Q: The target is an acyl carrier protein family member from Sporomusaceae.

Target sequence: MDKFLEVLAEVLDTEAQFTMDTVLKTIEEWDSLSVVSFAAMADIEYGKKLVASDIKKAQTVKDLYNLVAVE

Starting minibinder: NNESSTIEILLKELRIILKQLQKEADEVDASDPRRRRVIRKKAERLLRVTRILRARRGGEEDEEDEENEELAIEIIKKMQ

Computed backbone of the complex, before any changes:
């Protein structure tokens, strides 16, 4: 989990701190580029092949975590 | 076997975002330094992700991806 939050901060290129409960819409840097960047990092760091549409449905940081933690 | 297709899909999505960003860069008011900085930072992030994905793909030559990197660099310079 702590690694995931570090990966997400790198995806967003931000110093902001967030938790699993943070709502993505409140994060200014969360945009269409962040969606693609997250997909790229999910492949690289977790070996998960995600599509942008599934990532765009996420509402919270925990929703993003669940996309990479599920086998 | 479609392992490379995920990277290609992501690169195509980045291309779409880049084209929209180019439009935003062409339309931004020169007297709006905050908006210009937002656009510049987005182009920098886009360039970084594009390079990462191209490297992971294994270095196949693709003129369109090279053109996309060059365009992102051009936007960065314009928004300085």
């Amino acid at each position: 989990m702590d690694k995931f939050l570090e990966v997400l901060a790198e995806v967003l290129d931000t110093e902001a701190q967030f938790t699993m409960d943070t709502v993505l819409k409140t994060i200014e840097e969360w945009d269409s580029l962040s969606v693609v960047s997250f997909a790229a990092m999910a492949d690289i760091e977790y070996g998960k092949k995600l599509v942008a549409s599934d990532i765009k449905k996420a509402q919270t940081v925990k929703d993003l975590y669940n996309l990479v933690a599920v086998e | 076997n479609n392992e490379s297709s995920t990277i290609e899909i992501l690169l195509k999505e980045l291309r779409i975002i880049l084209k929209q960003l180019q439009k935003e860069a062409d339309e931004v008011d020169a007297s709006d330094p905050r908006r210009r900085r937002v656009i510049r930072k987005k182009a920098e992030r886009l360039l970084r992700v594009t390079r990462i994905l191209r490297a992971r793909r294994g270095g196949e030559e693709d003129e369109e991806d090279e053109e996309n990197e060059e365009l992102a660099i051009e936007i960065i310079k314009k928004m300085q």

A: All structures and binding effects here are model predictions, so experiments might show something different.

Q: In the binder's first helix, Leu10 packs on the target's Val36, Ala39 and Ala40, and Ile17 on Ser32, Leu33 and Val36. In its second, Lys42 and Arg45 touch the target's Leu33, and Arg45 also contacts Asp13, salt-bridges to Asp31 and hydrogen-bonds to Ser34. Would L10M, I17S, K42Y and R45H hurt the binder's grip?

A: Yes, predicted binding weakens greatly, with no reliable pose. Losing nonpolar bulk and positive charge together may be too much. The starting design remains the template.

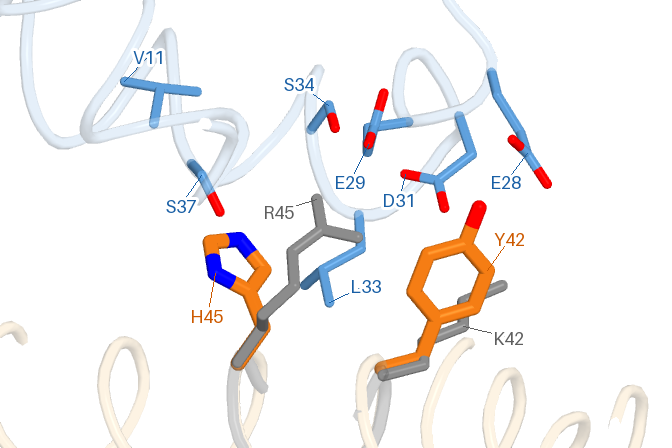
R45H and K42Y are overlaid on the template's pose near the target's Asp31, Leu33 and Ser34, with old side chains gray, new ones orange and target residues blue. Each close-up shows one of several predicted models, with close polar atoms joined by dashes; the discussion ignores those that don't recur across predictions.

Q: Thr6 grazes the target's Lys49, and Glu13 its Val36 and Ala52. Rate T6D with E13V: helps, hurts or neutral?

A: They hurt badly in the prediction, leaving no dependable pose. Such faint original contacts don't explain the loss.

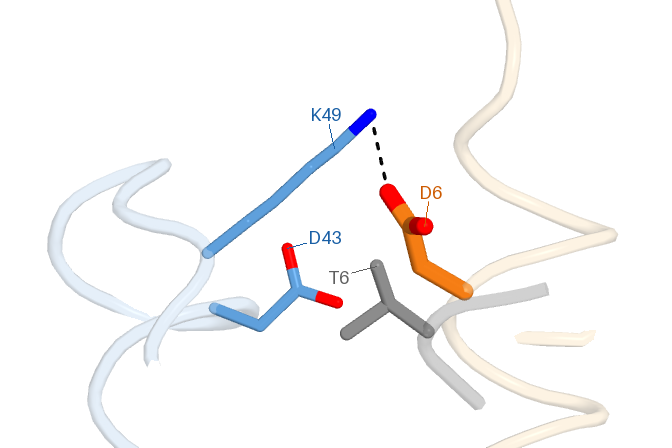
T6D is shown with the target's Asp43 and Lys49.

Q: Besides Thr6 and Arg45, take Leu46, on the target's Leu33, and Arg56, which pairs with its Asp43 and packs on Ile44. Do T6S, R45N, L46V and R56H make the binder less effective?

A: No, it is predicted to be about equally effective, and the template stays. Val46 and His56 keep the packing, while Ser6 and Asn45 barely reach the target. Both salt bridges vanish, so neither seems indispensable here.

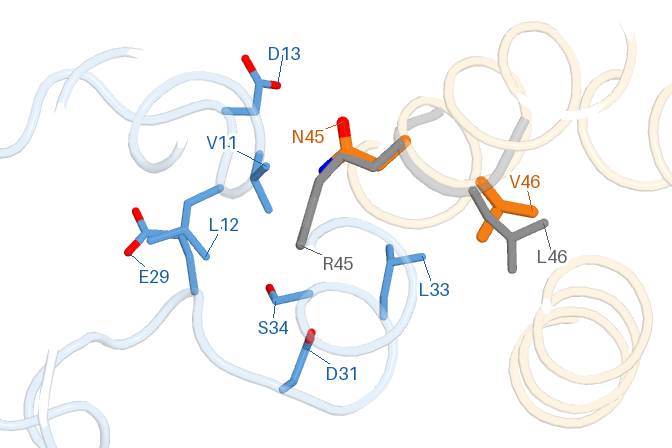
R45N and L46V appear beside the target's Asp13, Asp31 and Leu33.

Q: Arg48 bonds to the side chain and backbone of the target's Glu10, Val49 packs on its Ser37, and Asn2 and Glu66 make no steady contact. Would N2P, R48K, V49F and E66A weaken binding?

A: No, predicted binding improves, and this becomes the template. Lys48 keeps both bonds and adds packing on Glu10. Phe49 reaches the target's Val11 and Met41 as well as Ser37, and Glu13 settles on its Val36. The ring plausibly covers a nonpolar patch that valine cannot span, though no mutation is isolated.

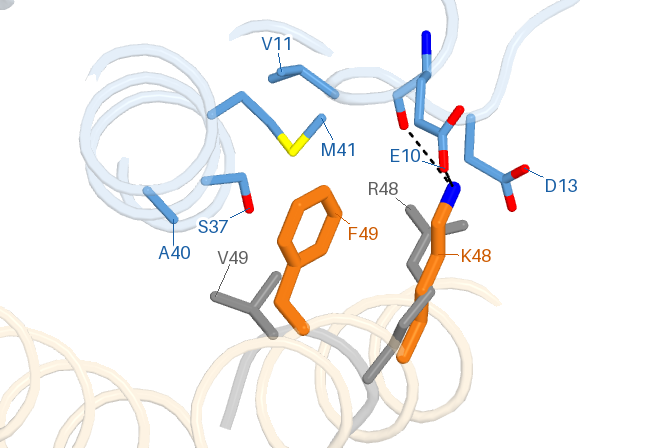
V49F and R48K are drawn with the target's Glu10, Val11, Ser37 and Met41.

Q: Arg45, now also bonded to the backbone of the target's Glu29, pairs with its Asp31, and Arg56 with its Asp43. How do you rate R45M with R56M?

A: Very harmful by prediction, with no trustworthy pose. Methionine offers neither charge nor hydrogen-bond donors to these acidic sites. Yet an earlier candidate tolerates losing both bridges, so charge cannot be the whole explanation.

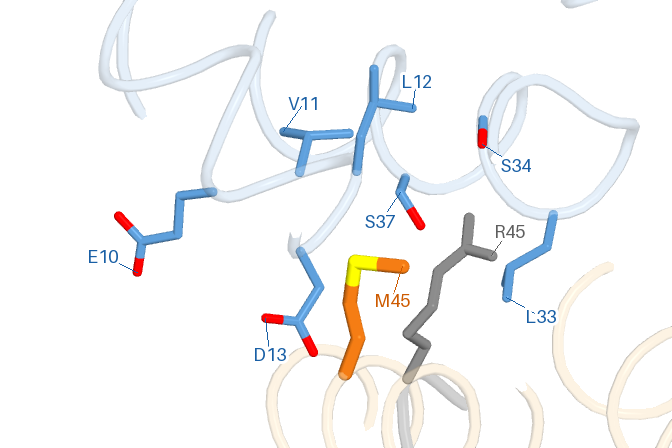
R45M is shown near the target's Asp13, Leu33 and Ser34.

Q: Glu13 rests on the target's Val36, and Leu46 on its Leu33. Do E13D and L46K make binding less effective?

A: Yes, far less in the model, which finds no convincing pose. Lysine puts a charge against a greasy side chain and aspartate has less reach than glutamate, so either could contribute.

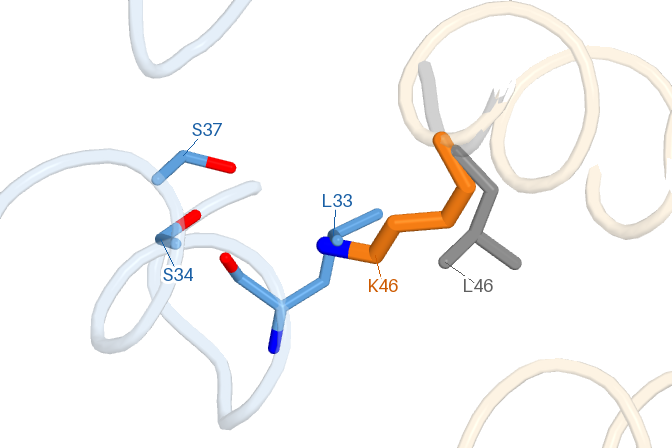
L46K is superimposed on the template's pose by the target's Leu33, Ser34 and Ser37.

Q: Asn1 has no steady partner. Glu13 touches the target's Val36, Ile17 its Ser32 and Leu33, and Phe49 its Val11, Ser37 and Met41. Would N1Q, E13P, I17V and F49N loosen the grip?

A: Yes, the predicted loss is large, and no pose is reliable. Proline may disrupt the first helix, while asparagine gives up the ring's nonpolar surface.

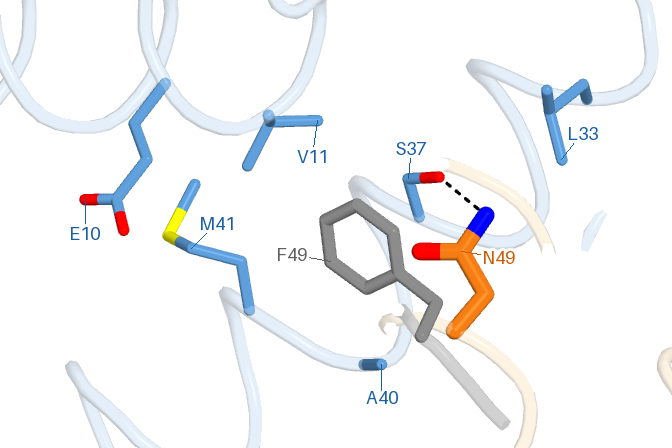
F49N appears with the target's Val11, Ser37 and Met41.

Q: Leu10 covers the target's Val36, Ala39 and Ala40, Leu46 its Leu33, Lys48 its Glu10, and Arg56 its Asp43 and Ile44. Are L10V, L46W, K48R and R56M helpful, harmful or neutral?

A: Neutral, as modelled, so the template stays. Val10 retains only the target's Ala40, Trp46 its Leu33 and Met56 its Ile44, and some neighboring contacts lapse. Arg48 pairs with the target's Glu10 and Asp13, and Thr6 bonds to its Asp43 and Lys49, perhaps compensating.

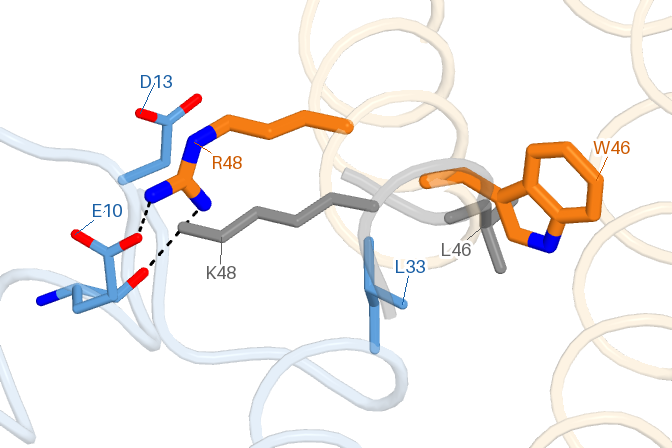
K48R and L46W are shown beside the target's Glu10, Asp13 and Leu33.

Q: Lys48 and Arg56 salt-bridge to the target's Glu10 and Asp43, respectively. Do K48D and R56D render the binder less effective?

A: Yes, much less, with no credible pose predicted. Both mutations face an acid with another acid, probably turning attraction into repulsion.

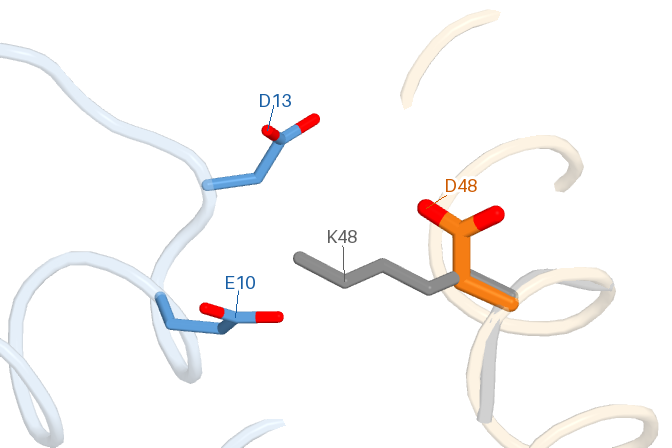
K48D is laid onto the template's pose near the target's Glu10 and Asp13.

Q: Glu3 brushes the target's Lys49, and Glu13 packs on its Val36. Would E3S with E13L hurt binding?

A: Yes, severely, according to a prediction that yields no dependable pose. Leucine ought to suit a valine neighbor, so the contacts offer little explanation.

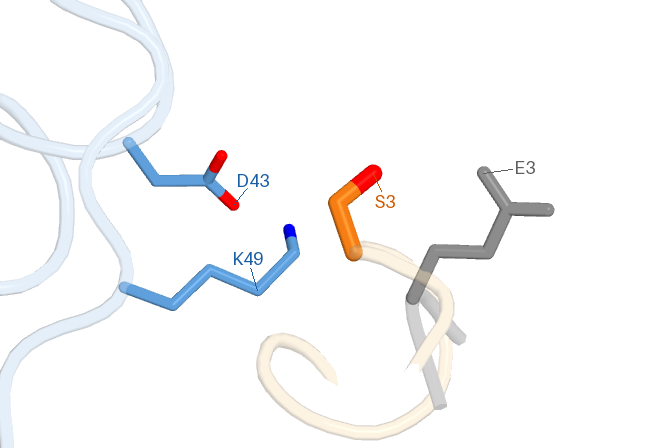
E3S is overlaid on the template's pose with the target's Asp43 and Lys49.

Q: Lys48 holds the target's Glu10, and Phe49 spans its Val11, Ser37 and Met41. What is your rating of K48G with F49N?

A: They hurt predicted binding greatly. Gly48 makes no steady contact, Asn49 only hydrogen-bonds to the target's Ser37, and Arg45 loses its bridge to Asp31. That hydrogen bond seems a poor trade for the lost charge pairing and packing.

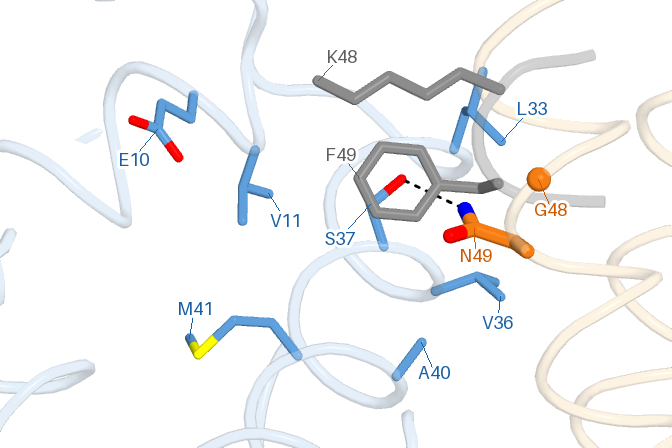
F49N and K48G are drawn near the target's Glu10, Val11, Ser37 and Met41.

Q: Glu13 and Leu14 both lie against the target's Val36. Do E13W and L14W reduce effectiveness?

A: Yes, sharply in the model, and no pose is convincing. Adjacent tryptophans may simply be too bulky for this stretch.

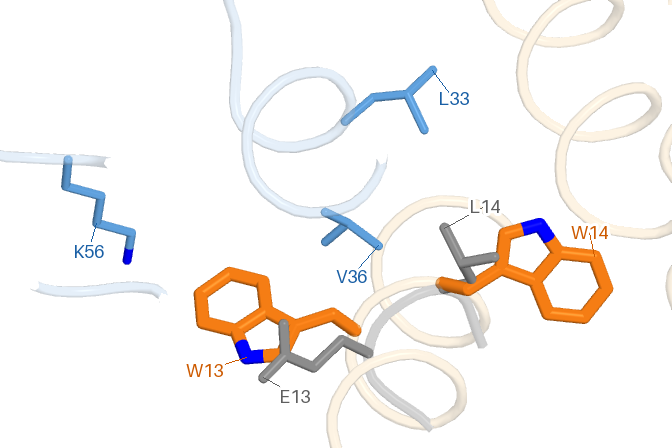
L14W and E13W appear with the target's Leu33, Val36 and Lys56.

Q: Glu3 skims the target's Lys49, Leu10 meets its Val36, Ala39 and Ala40, Ile17 its Ser32 and Leu33, and Arg56 its Asp43 and Ile44. Would E3D, L10F, I17A and R56H hurt the grip?

A: No, predicted binding holds steady, and the template is unchanged. Asp3 still skims the target's Lys49, Phe10 keeps both alanines and His56 keeps Ile44, while Ala17 loses contact. New contacts from Pro2 to the target's Asp43 and Ile44, and Thr6 to its Lys49, may offset the losses.

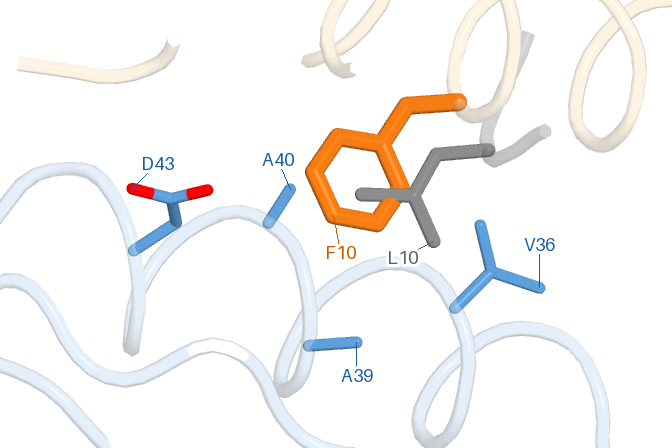
L10F is shown against the target's Val36, Ala39, Ala40 and Asp43.

Q: Leu10 sits on the target's Val36, Ala39 and Ala40, and Phe49 on its Val11, Ser37 and Met41. Do L10R and F49S help, hurt or neither?

A: They hurt, and the computed drop is large. Arg10 reaches the same residues but brings charge to a nonpolar surface. Ser49 only hydrogen-bonds to the target's Ser37, and Arg56 loses its salt bridge. Both substitutions probably suit these greasy patches poorly.

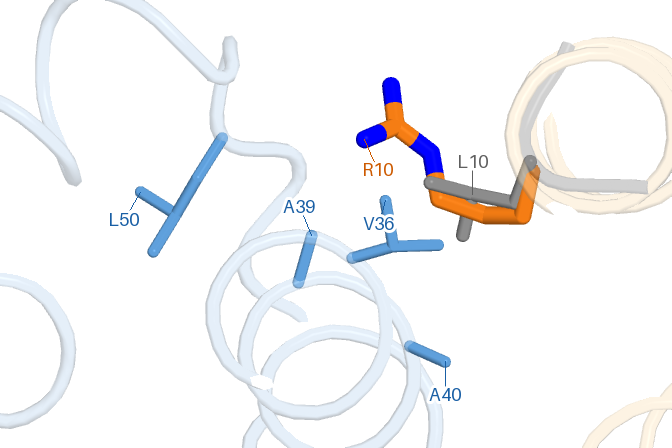
L10R is drawn with the target's Val36, Ala39, Ala40 and Leu50.

Q: Leu10 lies on that same patch, Lys42 touches the target's Leu33, and Arg45 and Arg56 pair with its Asp31 and Asp43. Do L10I, K42Q, R45Y and R56L make a less effective binder?

A: Yes, far less by prediction, without a reliable pose. Stripping three positive charges from a helix facing an acidic target is a plausible cause.

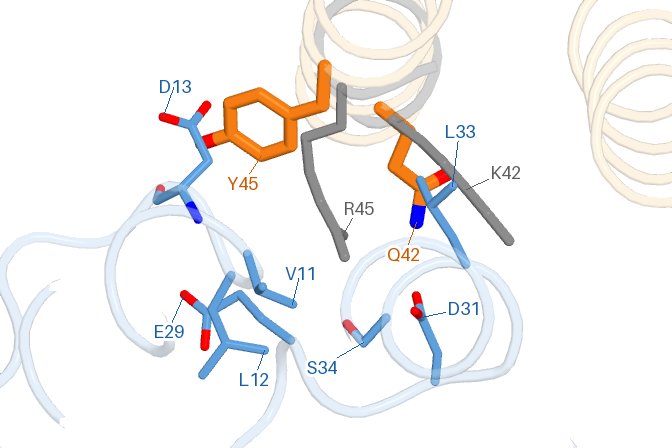
R45Y and K42Q are superimposed on the template's pose near the target's Asp13, Asp31 and Leu33.

Q: Asn1 and Asp62 lack steady contacts, Lys48 binds the target's Glu10, and Phe49 covers its Val11, Ser37 and Met41. Would N1S, K48R, F49A and D62N weaken the grip?

A: Yes, modelled binding is weaker. Arg48 pairs with the target's Glu10 and Asp13, but Ala49 scarcely reaches Ser37, and Arg56's bridge lapses. Since other candidates tolerate Arg48, the missing ring is the likeliest cause.

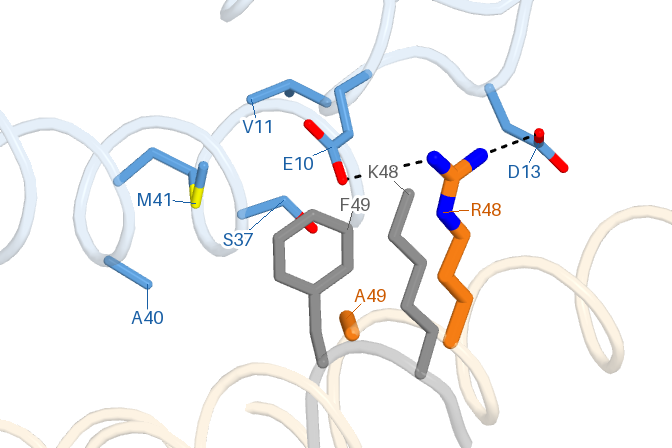
F49A and K48R appear beside the target's Glu10, Val11, Asp13 and Met41.

Q: Thr6 only grazes the target's Asp43 and Lys49, and Leu71, in the third helix, has no steady target contact. How do T6F and L71A rate?

A: They help predicted binding and give the new template. Phe6 packs on both target residues, probably against their carbon stems. Ala71 makes no contact, although an indirect effect remains possible.

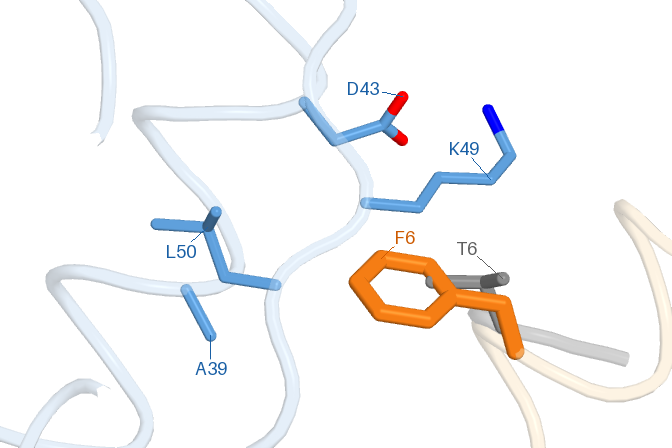
T6F is shown with the target's Ala39, Asp43, Lys49 and Leu50.

Q: Glu3 now packs on the target's Lys49, and Phe6 on its Asp43 and Lys49. Do E3Q and F6Y make binding less effective?

A: No, the prediction is about the same, so neither is kept. Gln3 hydrogen-bonds to the target's Lys49, and Tyr6 keeps the packing while bonding to the backbone of its Leu50. Such bonds may merely replace ones to water.

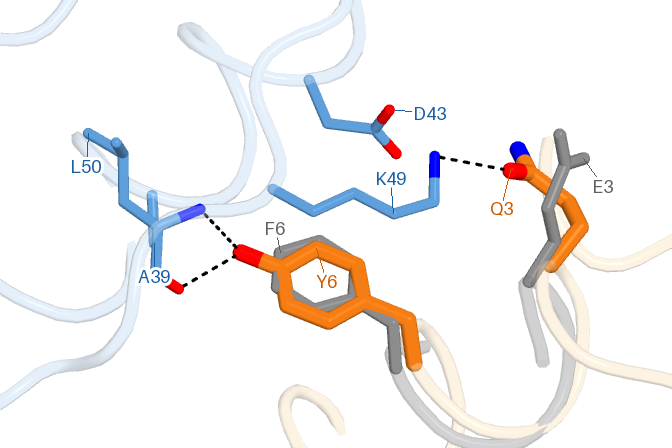
F6Y and E3Q are drawn near the target's Asp43, Lys49 and Leu50.

Q: Leu18 has no steady target contact, and Leu46 packs on the target's Leu33. Would L18M with L46F hurt binding?

A: No, predicted binding improves, and both are kept. Phe46 stays on the target's Leu33, Met18 gains no partner, and Ile17 leaves its Ser32. The ring may fit more snugly, but the contacts don't establish why.

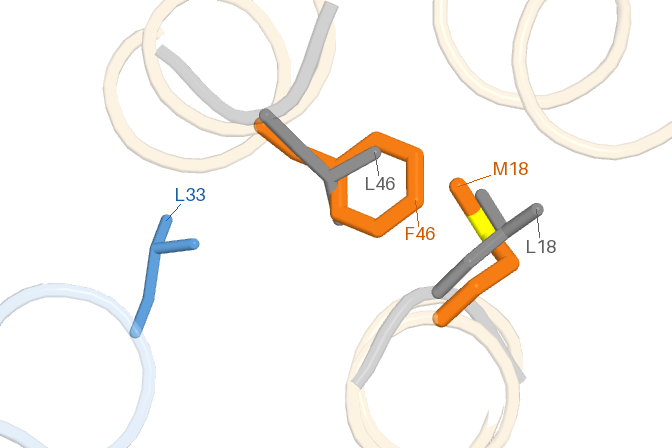
L46F and L18M are shown with the target's Leu33.

Q: Which design is best overall?

A: That last template, predicted to bind far better than the start, with a confidently modelled interface. It carries N2P, T6F, L18M, L46F, R48K, V49F, E66A and L71A.

Its sequence is: NPESSFIEILLKELRIIMKQLQKEADEVDASDPRRRRVIRKKAERFLKFTRILRARRGGEEDEEDAENEEAAIEIIKKMQ

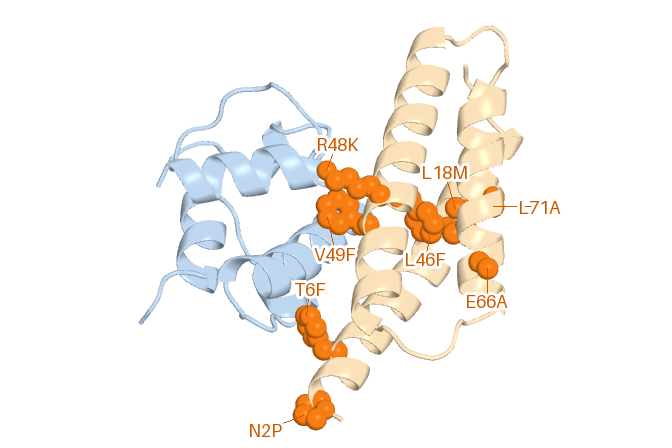
The final complex has the target in pale blue, the binder in pale orange and changed side chains as orange spheres.

Q: What does this target want from a binder?

A: The predictions favor nonpolar coverage of the target's helix from Leu33 to Ile44. The binder's Leu10, Leu14, Ile17, Phe46 and Leu53 supply much of it, with aromatic rings at position 49, over the target's Val11 and Met41, and position 6, against its Asp43 and Lys49. Around that core they favor positive side chains: Arg45 for the target's Asp31, lysine or arginine at 48 for its Glu10, and Arg56 for its Asp43, though the bridges at 45 and 56 are sometimes dispensable.

They disfavor small or polar residues at 49, charges at 10 or 46, and acids at 48 and 56, although these all come from combined mutations. The binder's Glu13 is safest left alone, since every candidate replacing it fares far worse. Its Glu44 sits near the target's Asp13, a possible repulsion that remains untested.